Scientist: How can an antibody grip a surface where acidic side chains lie beside an exposed tryptophan and other greasy residues? That is the problem at this site on thioredoxin from Geodia cydonium.

The target is: MVNFLKTKADFDQALKDAGDKLVVIDFTASWCGPCQRIAPKYVEMAKEFPDVIFYKVDVDENDETAEAEKIQAMPTFKFYKSGKALSDYVQGANEAGLREKIKKNK

The starting Fv is: VH: QVQLQESGAGLVKPSETLSLTCGVAGGTINLRLWSWIRQPPGKGLEWIGEIIGPETTNYNPSLKSRVTISVDTSKSQFSLKLSSVTAADTAVYYCARARVTRGGSKVIQYWGQGTLVTVSS VL: DIQMTQSPSILSASVGDRVTITCRASQSIKYGVAWYQQKPGKAPTLVIYDNNKLQSGVPSRFSGTESGTEFTLTISSLQPDDFATYYCQQSDPNSYTFGQGTKLEIK

The two are predicted to dock like this:
């Protein structure tokens, strides 16, 4: 199970708590078909990469974070280390690309 | 921080097309649920329709044959066209941003200030 | 085609009163009901969502209930700011339907 970061404060704290570990964040919505189709695979990836921290942000629930992170499409997967966004990201329900980027940046 | 502003002609002749735009400040227009709601003077609220992201639309069945809602991402605007208007279409028109709750319902989170459109000769 | 019927249409009450407004769905609905408050010349604002969840910034004197197809909005002790028109709303599944409104007036 992958937890939602419900507020901007929760998002900021989660990045601080992660230290040097890779954090992956799935920016999603319940009404987004592609987002829902990849969701089970995202849960599998969280088990496959136990050394990587996985979260979700619902853009309806946590719109402040979605705006601050400049999300322009869904799903978008962003990567973070040491409290900062990495330049890599994945747009769309691209399971293989997401696995590749996780392996690359972990 | 989300600001919604309706614009368009306040007077429309019968049988013509009512056309409104809603300017959106703050946020990415393709990632939200946008609605139009109207209220005839002294009467209740009537949902007209919604656009979810850039392409999915749902319309009030009673208006569906006359309604088109669209998004212009380059201008951060979404629009309403209501064809073949009559005096019964005189109302305050609101643009709005909706959200889906954790319970799965859709609710209107932000409303524009509303604009009166009068259908008269 | 789900209809939402509100009662009463007009409710007269005094500051300090406990009031209840009822909304009935014409058939079972899958999702919860929302309640909106509207003051003259203003857009509505969200008060309650998912039957009984308080929108951020709304005073705790507002509450909601659900029983079958009957939904209520209760204000436990009316304040001057609460005199307004109230609308219920459902959204199952691809349509929003509002009740016809209840005007809450000072007695």
């Amino acid at each position: 199970m992958v937890n939602f970061l419900k507020t901007k404060a929760d998002f900021d704290q989660a990045l601080k708590d992660a230290g040097d570990k890779l954090v992956v964040i799935d920016f999603t919505a319940s009404w987004c078909g592609p987002c829902q189709r990849i969701a089970p695979k995202y849960v599998e990836m969280a088990k496959e990469f136990p050394d990587v921290i996985f979260y979700k942000v619902d853009v309806d629930e946590n719109d402040e974070t979605a705006e601050a992170e400049k999300i322009q499409a869904m799903p978008t997967f962003k990567f973070y280390k040491s409290g900062k966004a990495l330049s890599d990201y994945v747009q769309g329900a691209n399971e293989a690309g997401l696995r590749e980027k996780i392996k690359k940046n972990k | 921080q989300v600001q919604l502003q309706e614009s368009g002609a306040g007077l429309v002749k019968p049988s013509e097309t009512l056309s409104l735009t809603c300017g959106v400040a703050g946020g990415t227009i393709n990632l939200r649920l946008w609605s139009w709601i109207r209220q005839p003077p002294g009467k209740g609220l009537e949902w007209i329709g919604e656009i979810i992201g850039p392409e999915t639309t749902n319309y009030n069945p009673s208006l569906k044959s006359r309604v088109t809602i669209s998004v212009d991402t380059s201008k951060s605007q979404f629009s309403l066209k209501l064809s073949s208007v009559t005096a019964a279409d005189t109302a305050v028109y609101y643009c709005a941003r909706a959200r889906v709750t954790r319970g799965g319902s859709k609710v209107i989170q932000y409303w524009g200030q509303g604009t009166l459109v009068t259908v008269s000769s | 085609d789900i209809q939402m019927t509100q009662s009463p249409s007009i409710l007269s009450a005094s500051v300090g009163d406990r009031v209840t407004i009822t909304c009935r769905a014409s058939q079972s609905i899958k999702y919860g009901v929302a309640w909106y408050q509207q003051k003259p010349g203003k857009a509505p604002t969200l008060v309650i969502y998912d039957n009984n969840k308080l929108q951020s910034g709304v005073p705790s004197r507002f509450s909601g209930t659900e029983s079958g197809t009957e939904f209520t909005l209760t204000i436990s002790s009316l304040q001057p700011d609460d005199f307004a028109t109230y609308y219920c709303q459902q959204s199952d599944p691809n349509s929003y339907t509002f009740g016809q409104g209840t005007k809450l007036e000072i007695k």

Colleague: Every structure here, and every gain, loss or tie, is a computational estimate rather than a measurement. Numbering runs sequentially along each chain, and each candidate is compared with the best design so far, the baseline.

Scientist: Take heavy-chain T28S and T56S. T28 grazes target E67, I71 and Q72, while T56 has no lasting contact.

Colleague: Predicted binding is about the same, so the baseline stays. S28 still brushes I71 and Q72, and neither lost methyl seems important.

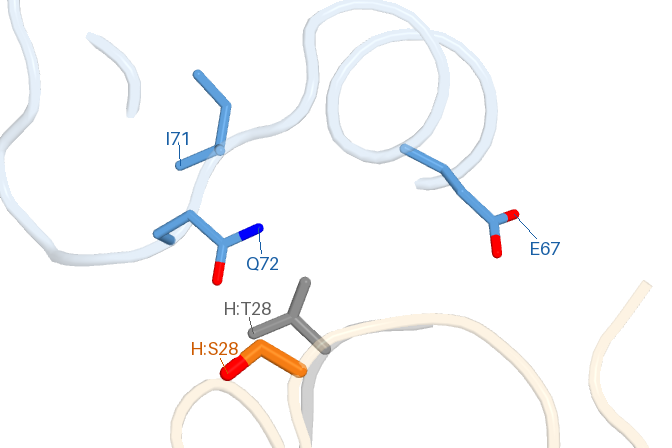
Heavy-chain T28S near target E67, I71 and Q72, with the old side chain gray, the new one orange and the target blue. The close-ups each come from a single predicted structure, whose polar contacts are dashed; some don't hold up in repeat predictions, and the text doesn't count them.

Scientist: What about heavy-chain L31I and L33I? L31 lies against target I71, Q72, A73 and M74, and L33 against target W31.

Colleague: Predicted binding is far stronger, and both enter the baseline. I31 trades Q72 for target V59, while I33 stays on W31. Heavy-chain T28 gains packing with Q72, and heavy-chain R32 a salt bridge to target D63. Branching nearer the backbone may fit this hydrophobic surface better, though neither mutation can be credited alone.

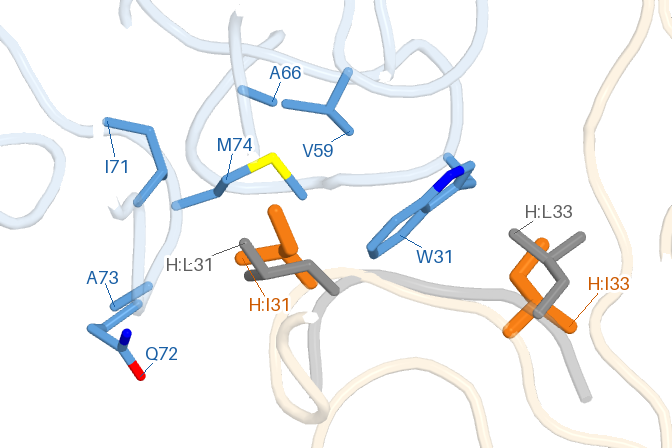
Heavy-chain L31I and L33I with target W31, V59, I71 and M74.

Scientist: And heavy-chain R32Y? The arginine forms salt bridges with target D60, D63 and E67 and hydrogen-bonds to the V59 backbone.

Colleague: It gives stronger predicted binding and is carried forward. Y32 rests against V59, D63 and E67 and hydrogen-bonds to E67, while heavy-chain R97 adds packing against D63. Despite the surrounding acids, a ring filling this space appears more useful than a charge.

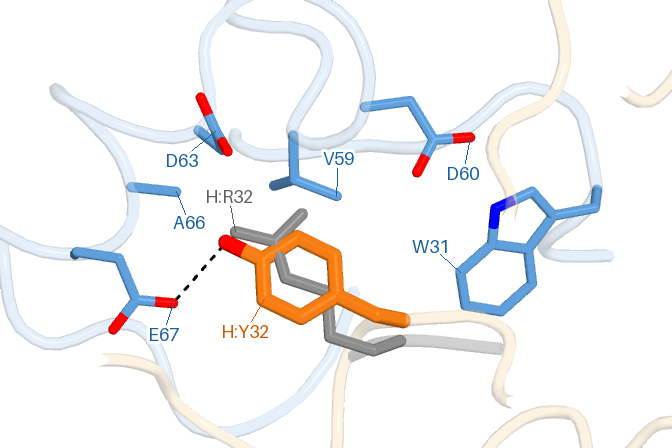
Heavy-chain R32Y among target V59, D60, D63 and E67.

Scientist: Suppose that tyrosine changes through heavy-chain Y32M, alongside G27A, where the glycine skims target E67.

Colleague: Predicted binding becomes much weaker. A27 still skims E67, but M32 keeps only target D63, and heavy-chain I31 loses target Q72. A flexible chain probably replaces the ring poorly, though the alanine may contribute.

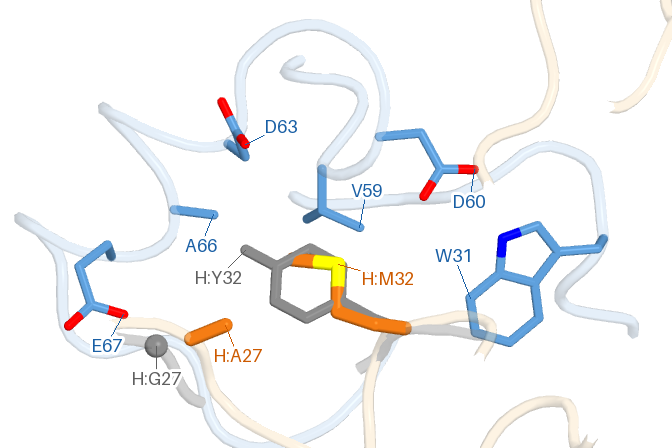
Heavy-chain Y32M and G27A near target V59, D63 and E67.

Scientist: How about heavy-chain Y32T with R97K? Y32 covers target V59, D63 and E67, and R97 forms a salt bridge with D63.

Colleague: That pair is far weaker in predicted binding. T32 merely brushes target W31, K97 pairs with target D60 instead, and heavy-chain T28 loses target E67 and Q72. The shorter side chains seem unable to sustain this network.

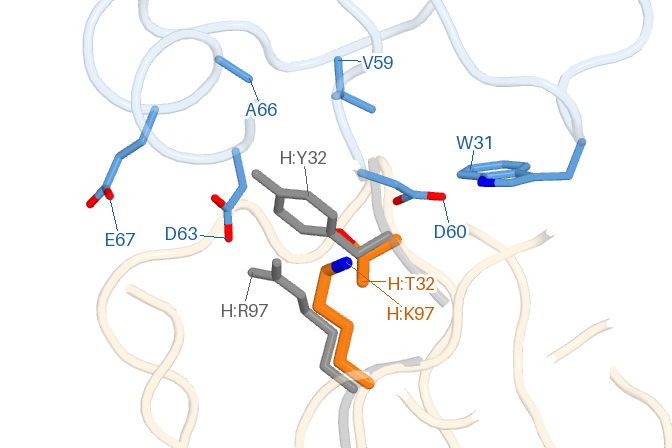
Heavy-chain Y32T and R97K with target W31, D60, D63 and E67.

Scientist: What does heavy-chain S105T do? The serine has no persistent target contact.

Colleague: It leaves predicted binding essentially unchanged and is not kept. Threonine finds no partner either, which probably explains the tie.

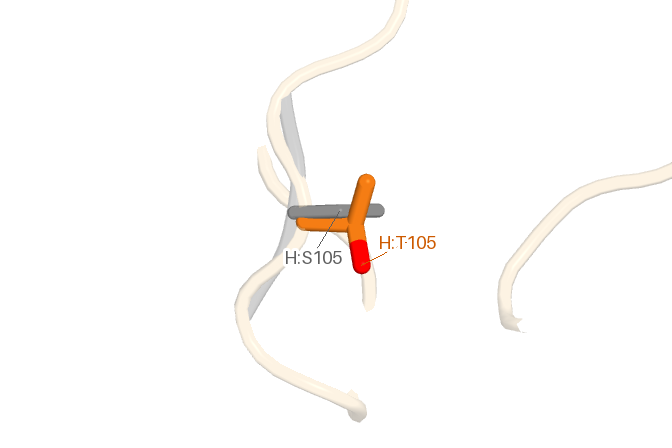
Heavy-chain S105T, with no target residue close enough to draw.

Scientist: Consider heavy-chain I31V and I33V. I31 touches target V59 and the stretch from I71 to M74, and I33 touches target W31.

Colleague: Predicted binding is weaker, so the isoleucines stay. V33 retains W31, but V31 loses I71 and A73. Valine has the same branching with one carbon fewer, suggesting that reach matters too.

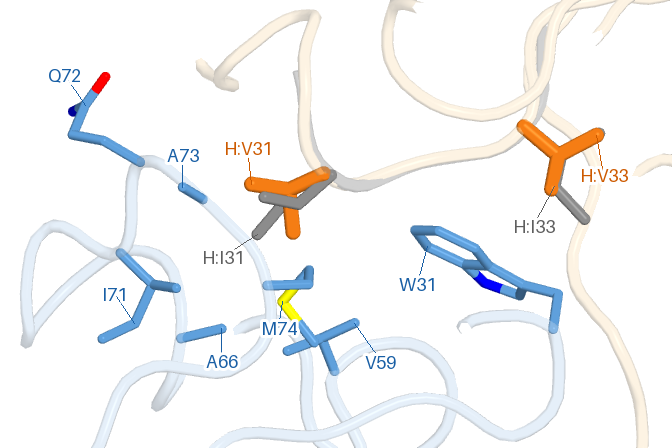
Heavy-chain I31V and I33V against target W31, V59, I71 and A73.

Scientist: What if heavy-chain T28S accompanies light-chain Y96W? T28 now hydrogen-bonds to target E67 through backbone and side chain and leans on Q72. Y96 has no stable contact.

Colleague: Predicted binding holds level, and the baseline stands. S28 keeps the backbone bond and turns its hydroxyl to Q72, plausibly an even trade. W96 stays uninvolved.

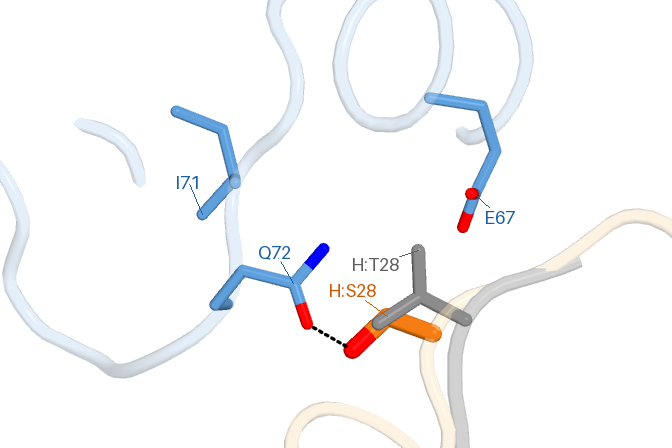
Heavy-chain T28S beside target E67, I71 and Q72.

Scientist: And heavy-chain R97H alone, replacing the arginine that packs and pairs with target D63?

Colleague: Much weaker predicted binding follows. H97 makes no lasting contact, and heavy-chain V100 loses its packing against target W31. Histidine, shorter and mostly neutral, probably cannot maintain the salt bridge.

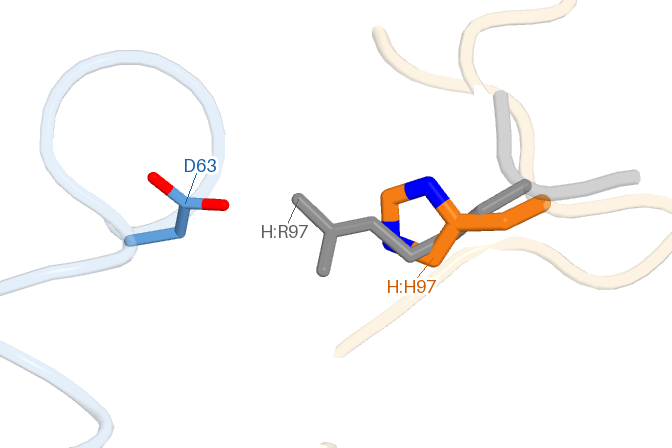
Heavy-chain R97H near target D63.

Scientist: Take heavy-chain I33M and R102K. I33 sits against target W31, and R102 forms a salt bridge with target E61.

Colleague: Here predicted binding is weaker. M33 still meets W31, but K102 hardly reaches E61. The lost salt bridge is a likely cause, although methionine's shape may also cost something.

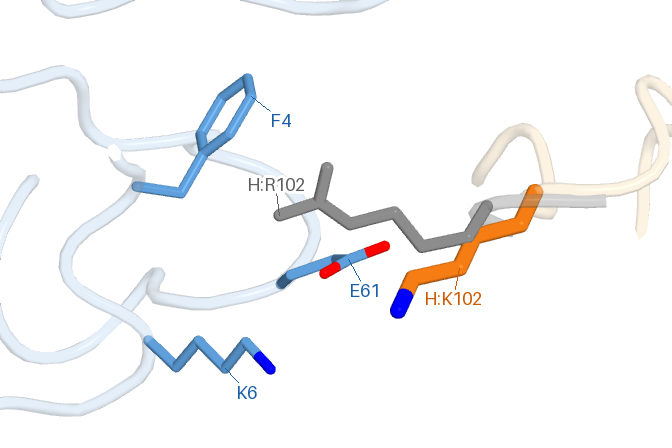
Heavy-chain R102K near target F4, K6 and E61.

Scientist: What happens with heavy-chain P54G and I108L? Neither original residue steadily touches the target.

Colleague: Predicted binding is stronger, and both join the baseline. Neither new residue engages the target, and heavy-chain Y110 loses a hydrogen bond to target D63, so the contacts do not explain the gain.

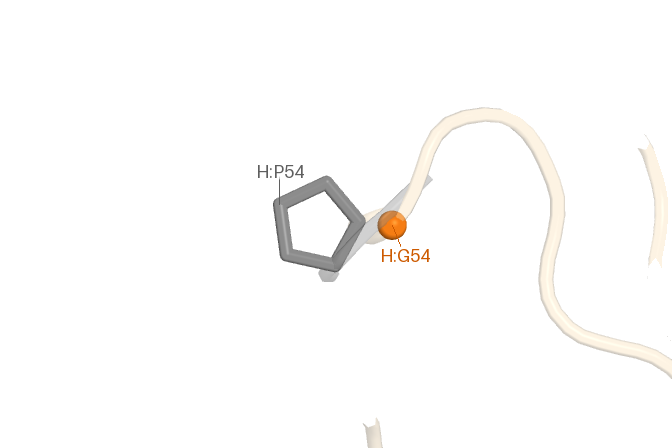
Heavy-chain P54G, with no target residue near enough to show.

Scientist: How do heavy-chain R97Y and R99Y fare? R97 pairs with target D63, and R99 lies against target D60.

Colleague: They make predicted binding far weaker, and the complex has no reliable modelled arrangement. Removing positive charges beside these acids may be responsible, as may the bulky rings.

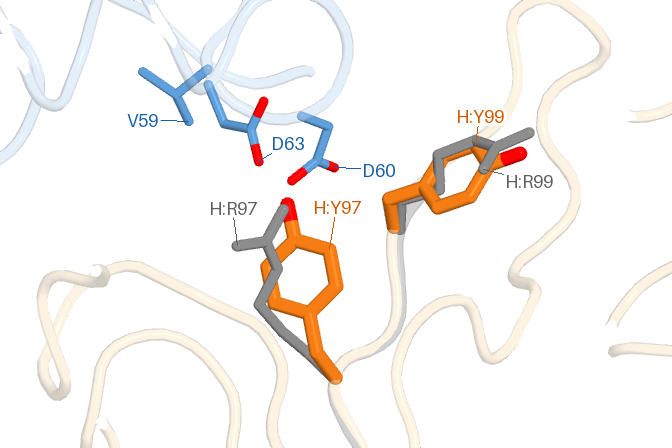
Heavy-chain R97Y and R99Y laid onto the earlier design's pose, near target V59, D60 and D63.

Scientist: And heavy-chain Y32D, replacing the ring against target V59, D63 and E67?

Colleague: Predicted binding is much weaker, with no trustworthy placement of the antibody. Aspartate presumably sacrifices packing while repelling the target's acids.

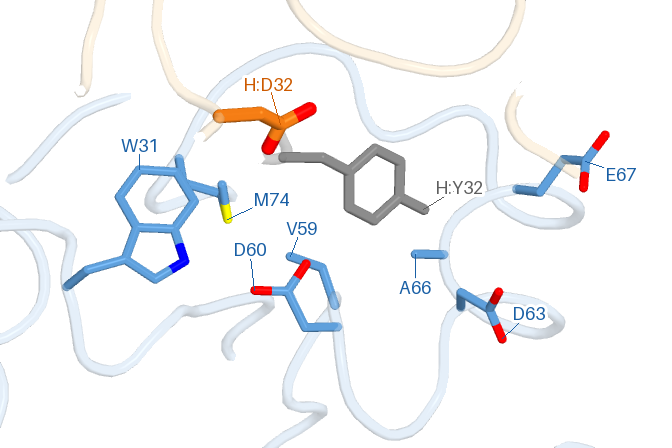
Heavy-chain Y32D with target V59, D60, D63 and E67.

Scientist: What about heavy-chain T28S with Y32F? Both original residues hydrogen-bond to target E67.

Colleague: Predicted binding is comparable, so the baseline remains. F32 keeps target V59 and D63, and S28 bonds to target Q72. Both release E67, but heavy-chain R97 picks it up, and heavy-chain Y110 bonds to D63. The ring seems to matter more than its hydroxyl, perhaps because neighbors compensate.

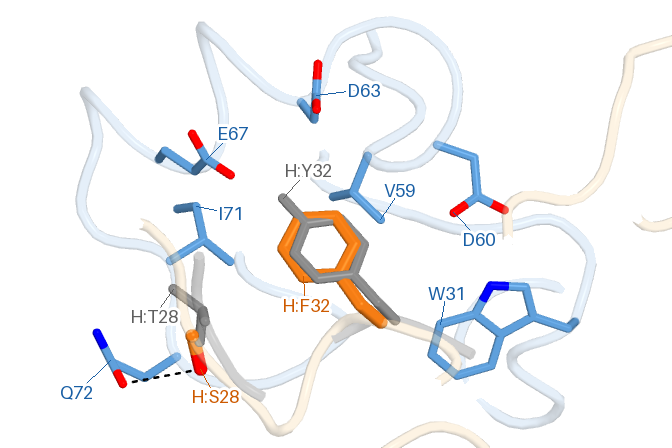
Heavy-chain Y32F and T28S with target V59, D63, E67 and Q72.

Scientist: Consider heavy-chain T28N and Y110R. T28 holds target E67 and Q72, while Y110 only grazes target D63.

Colleague: The result is far weaker predicted binding. R110 gains a salt bridge to D63, but N28 keeps only Q72. Since the previous candidate tolerates losing those E67 bonds, that loss alone is an incomplete explanation.

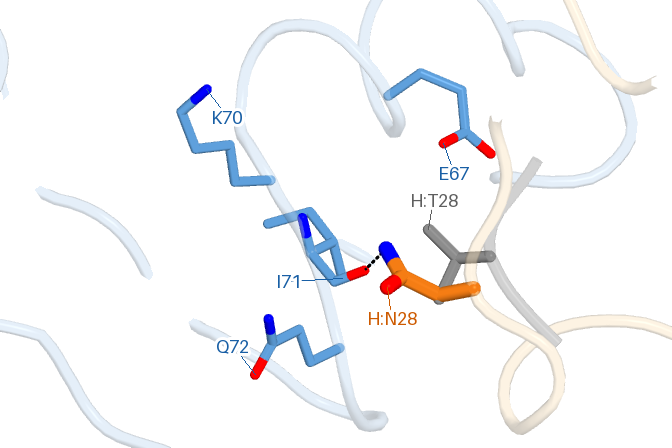
Heavy-chain T28N near target E67, K70, I71 and Q72.

Scientist: What of heavy-chain G53D and V100I? G53 brushes target W31, while V100 rests on it and bonds through its backbone to target D60.

Colleague: Predicted binding turns much weaker, and no dependable pose emerges. Either larger residue might crowd W31, and the added negative charge may not suit this acidic site.

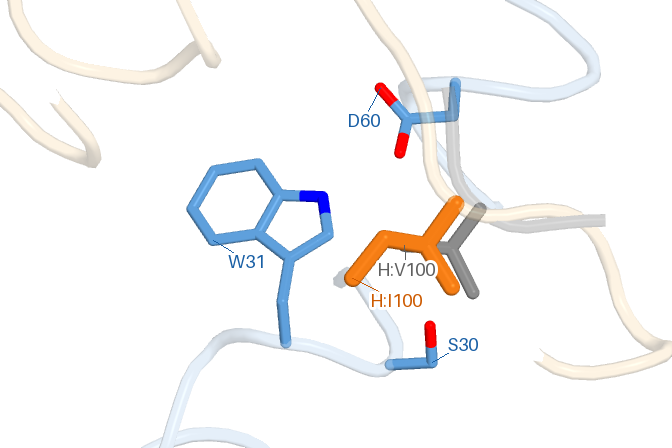
Heavy-chain V100I beside target S30, W31 and D60.

Scientist: And heavy-chain G53N with Y110L? The originals lightly touch target W31 and D63, respectively.

Colleague: This candidate's predicted binding is far weaker. N53 presses against W31, L110 has no lasting contact, and heavy-chain Y32 loses packing against target E67. A side chain at 53 may shift the fit, but its effect is not isolated.

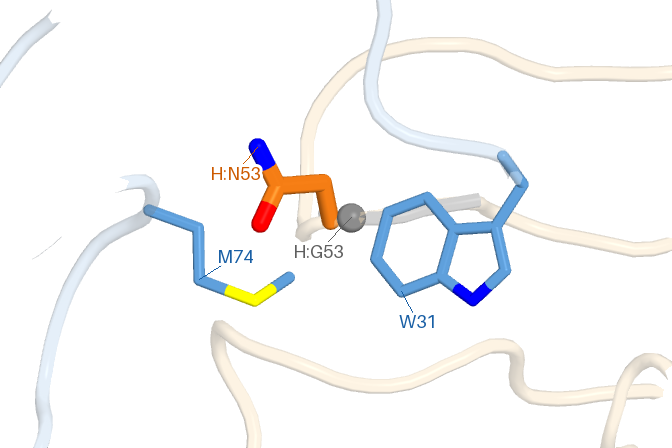
Heavy-chain G53N near target W31 and M74.

Scientist: How about heavy-chain I52F and V100Y? Both original side chains lie against target W31.

Colleague: Predicted binding is much weaker. Both rings still meet W31, but Y100 lacks the backbone bond to target D60, and heavy-chain T28 and Y32 rearrange their contacts. The added bulk probably displaces the loops.

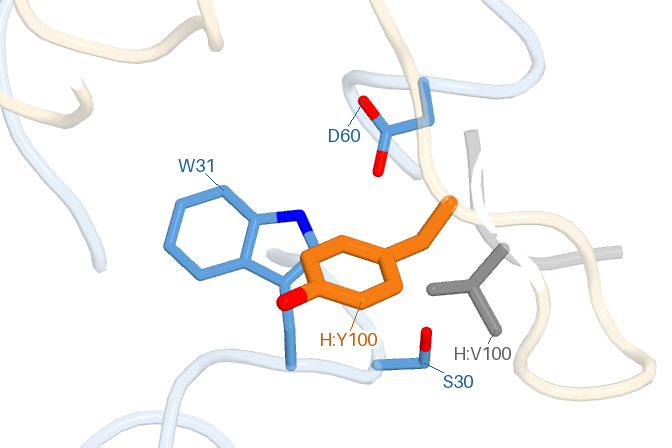
Heavy-chain V100Y beside target S30, W31 and D60.

Scientist: Which design comes out best overall?

Colleague: The one carrying heavy-chain L31I, R32Y, L33I, P54G and I108L. Its predicted binding is far stronger than the starting design's, and its interface is modelled with confidence.

Its sequence is: VH: QVQLQESGAGLVKPSETLSLTCGVAGGTINIYIWSWIRQPPGKGLEWIGEIIGGETTNYNPSLKSRVTISVDTSKSQFSLKLSSVTAADTAVYYCARARVTRGGSKVLQYWGQGTLVTVSS VL: DIQMTQSPSILSASVGDRVTITCRASQSIKYGVAWYQQKPGKAPTLVIYDNNKLQSGVPSRFSGTESGTEFTLTISSLQPDDFATYYCQQSDPNSYTFGQGTKLEIK

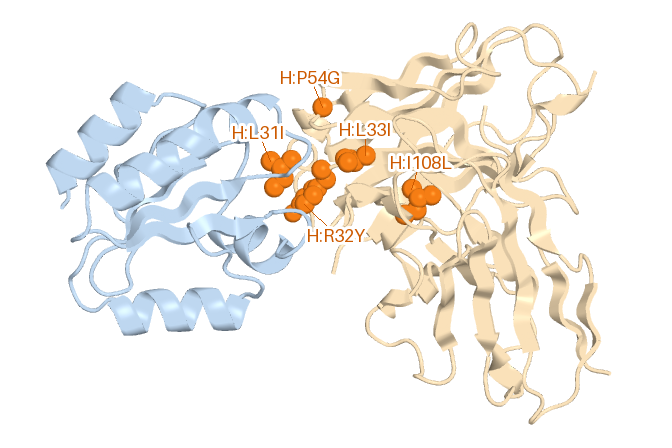
The final complex, with the target pale blue, the binder pale orange and side chains that differ from the start as orange spheres.

Scientist: So what does this target want from a binder?

Colleague: On the heavy chain, the predictions favor isoleucine at 31 for the target patch around V59 and M74, and an aromatic ring at 32 against target V59 and D63. They favor aliphatic I33, I52 and V100 around target W31, with glycine at 53, and arginines at 97, 99 and 102 facing target D63, D60 and E61. Heavy-chain 28 accepts threonine or serine, while G54 and L108 help as a pair without direct contact.

The predictions disfavor an acid at heavy-chain 32 and losing arginine at 97. From paired mutations, they also argue against trimming the isoleucines or adding bulk around target W31. Even on this acidic surface, positive charge appears to help only where it fits.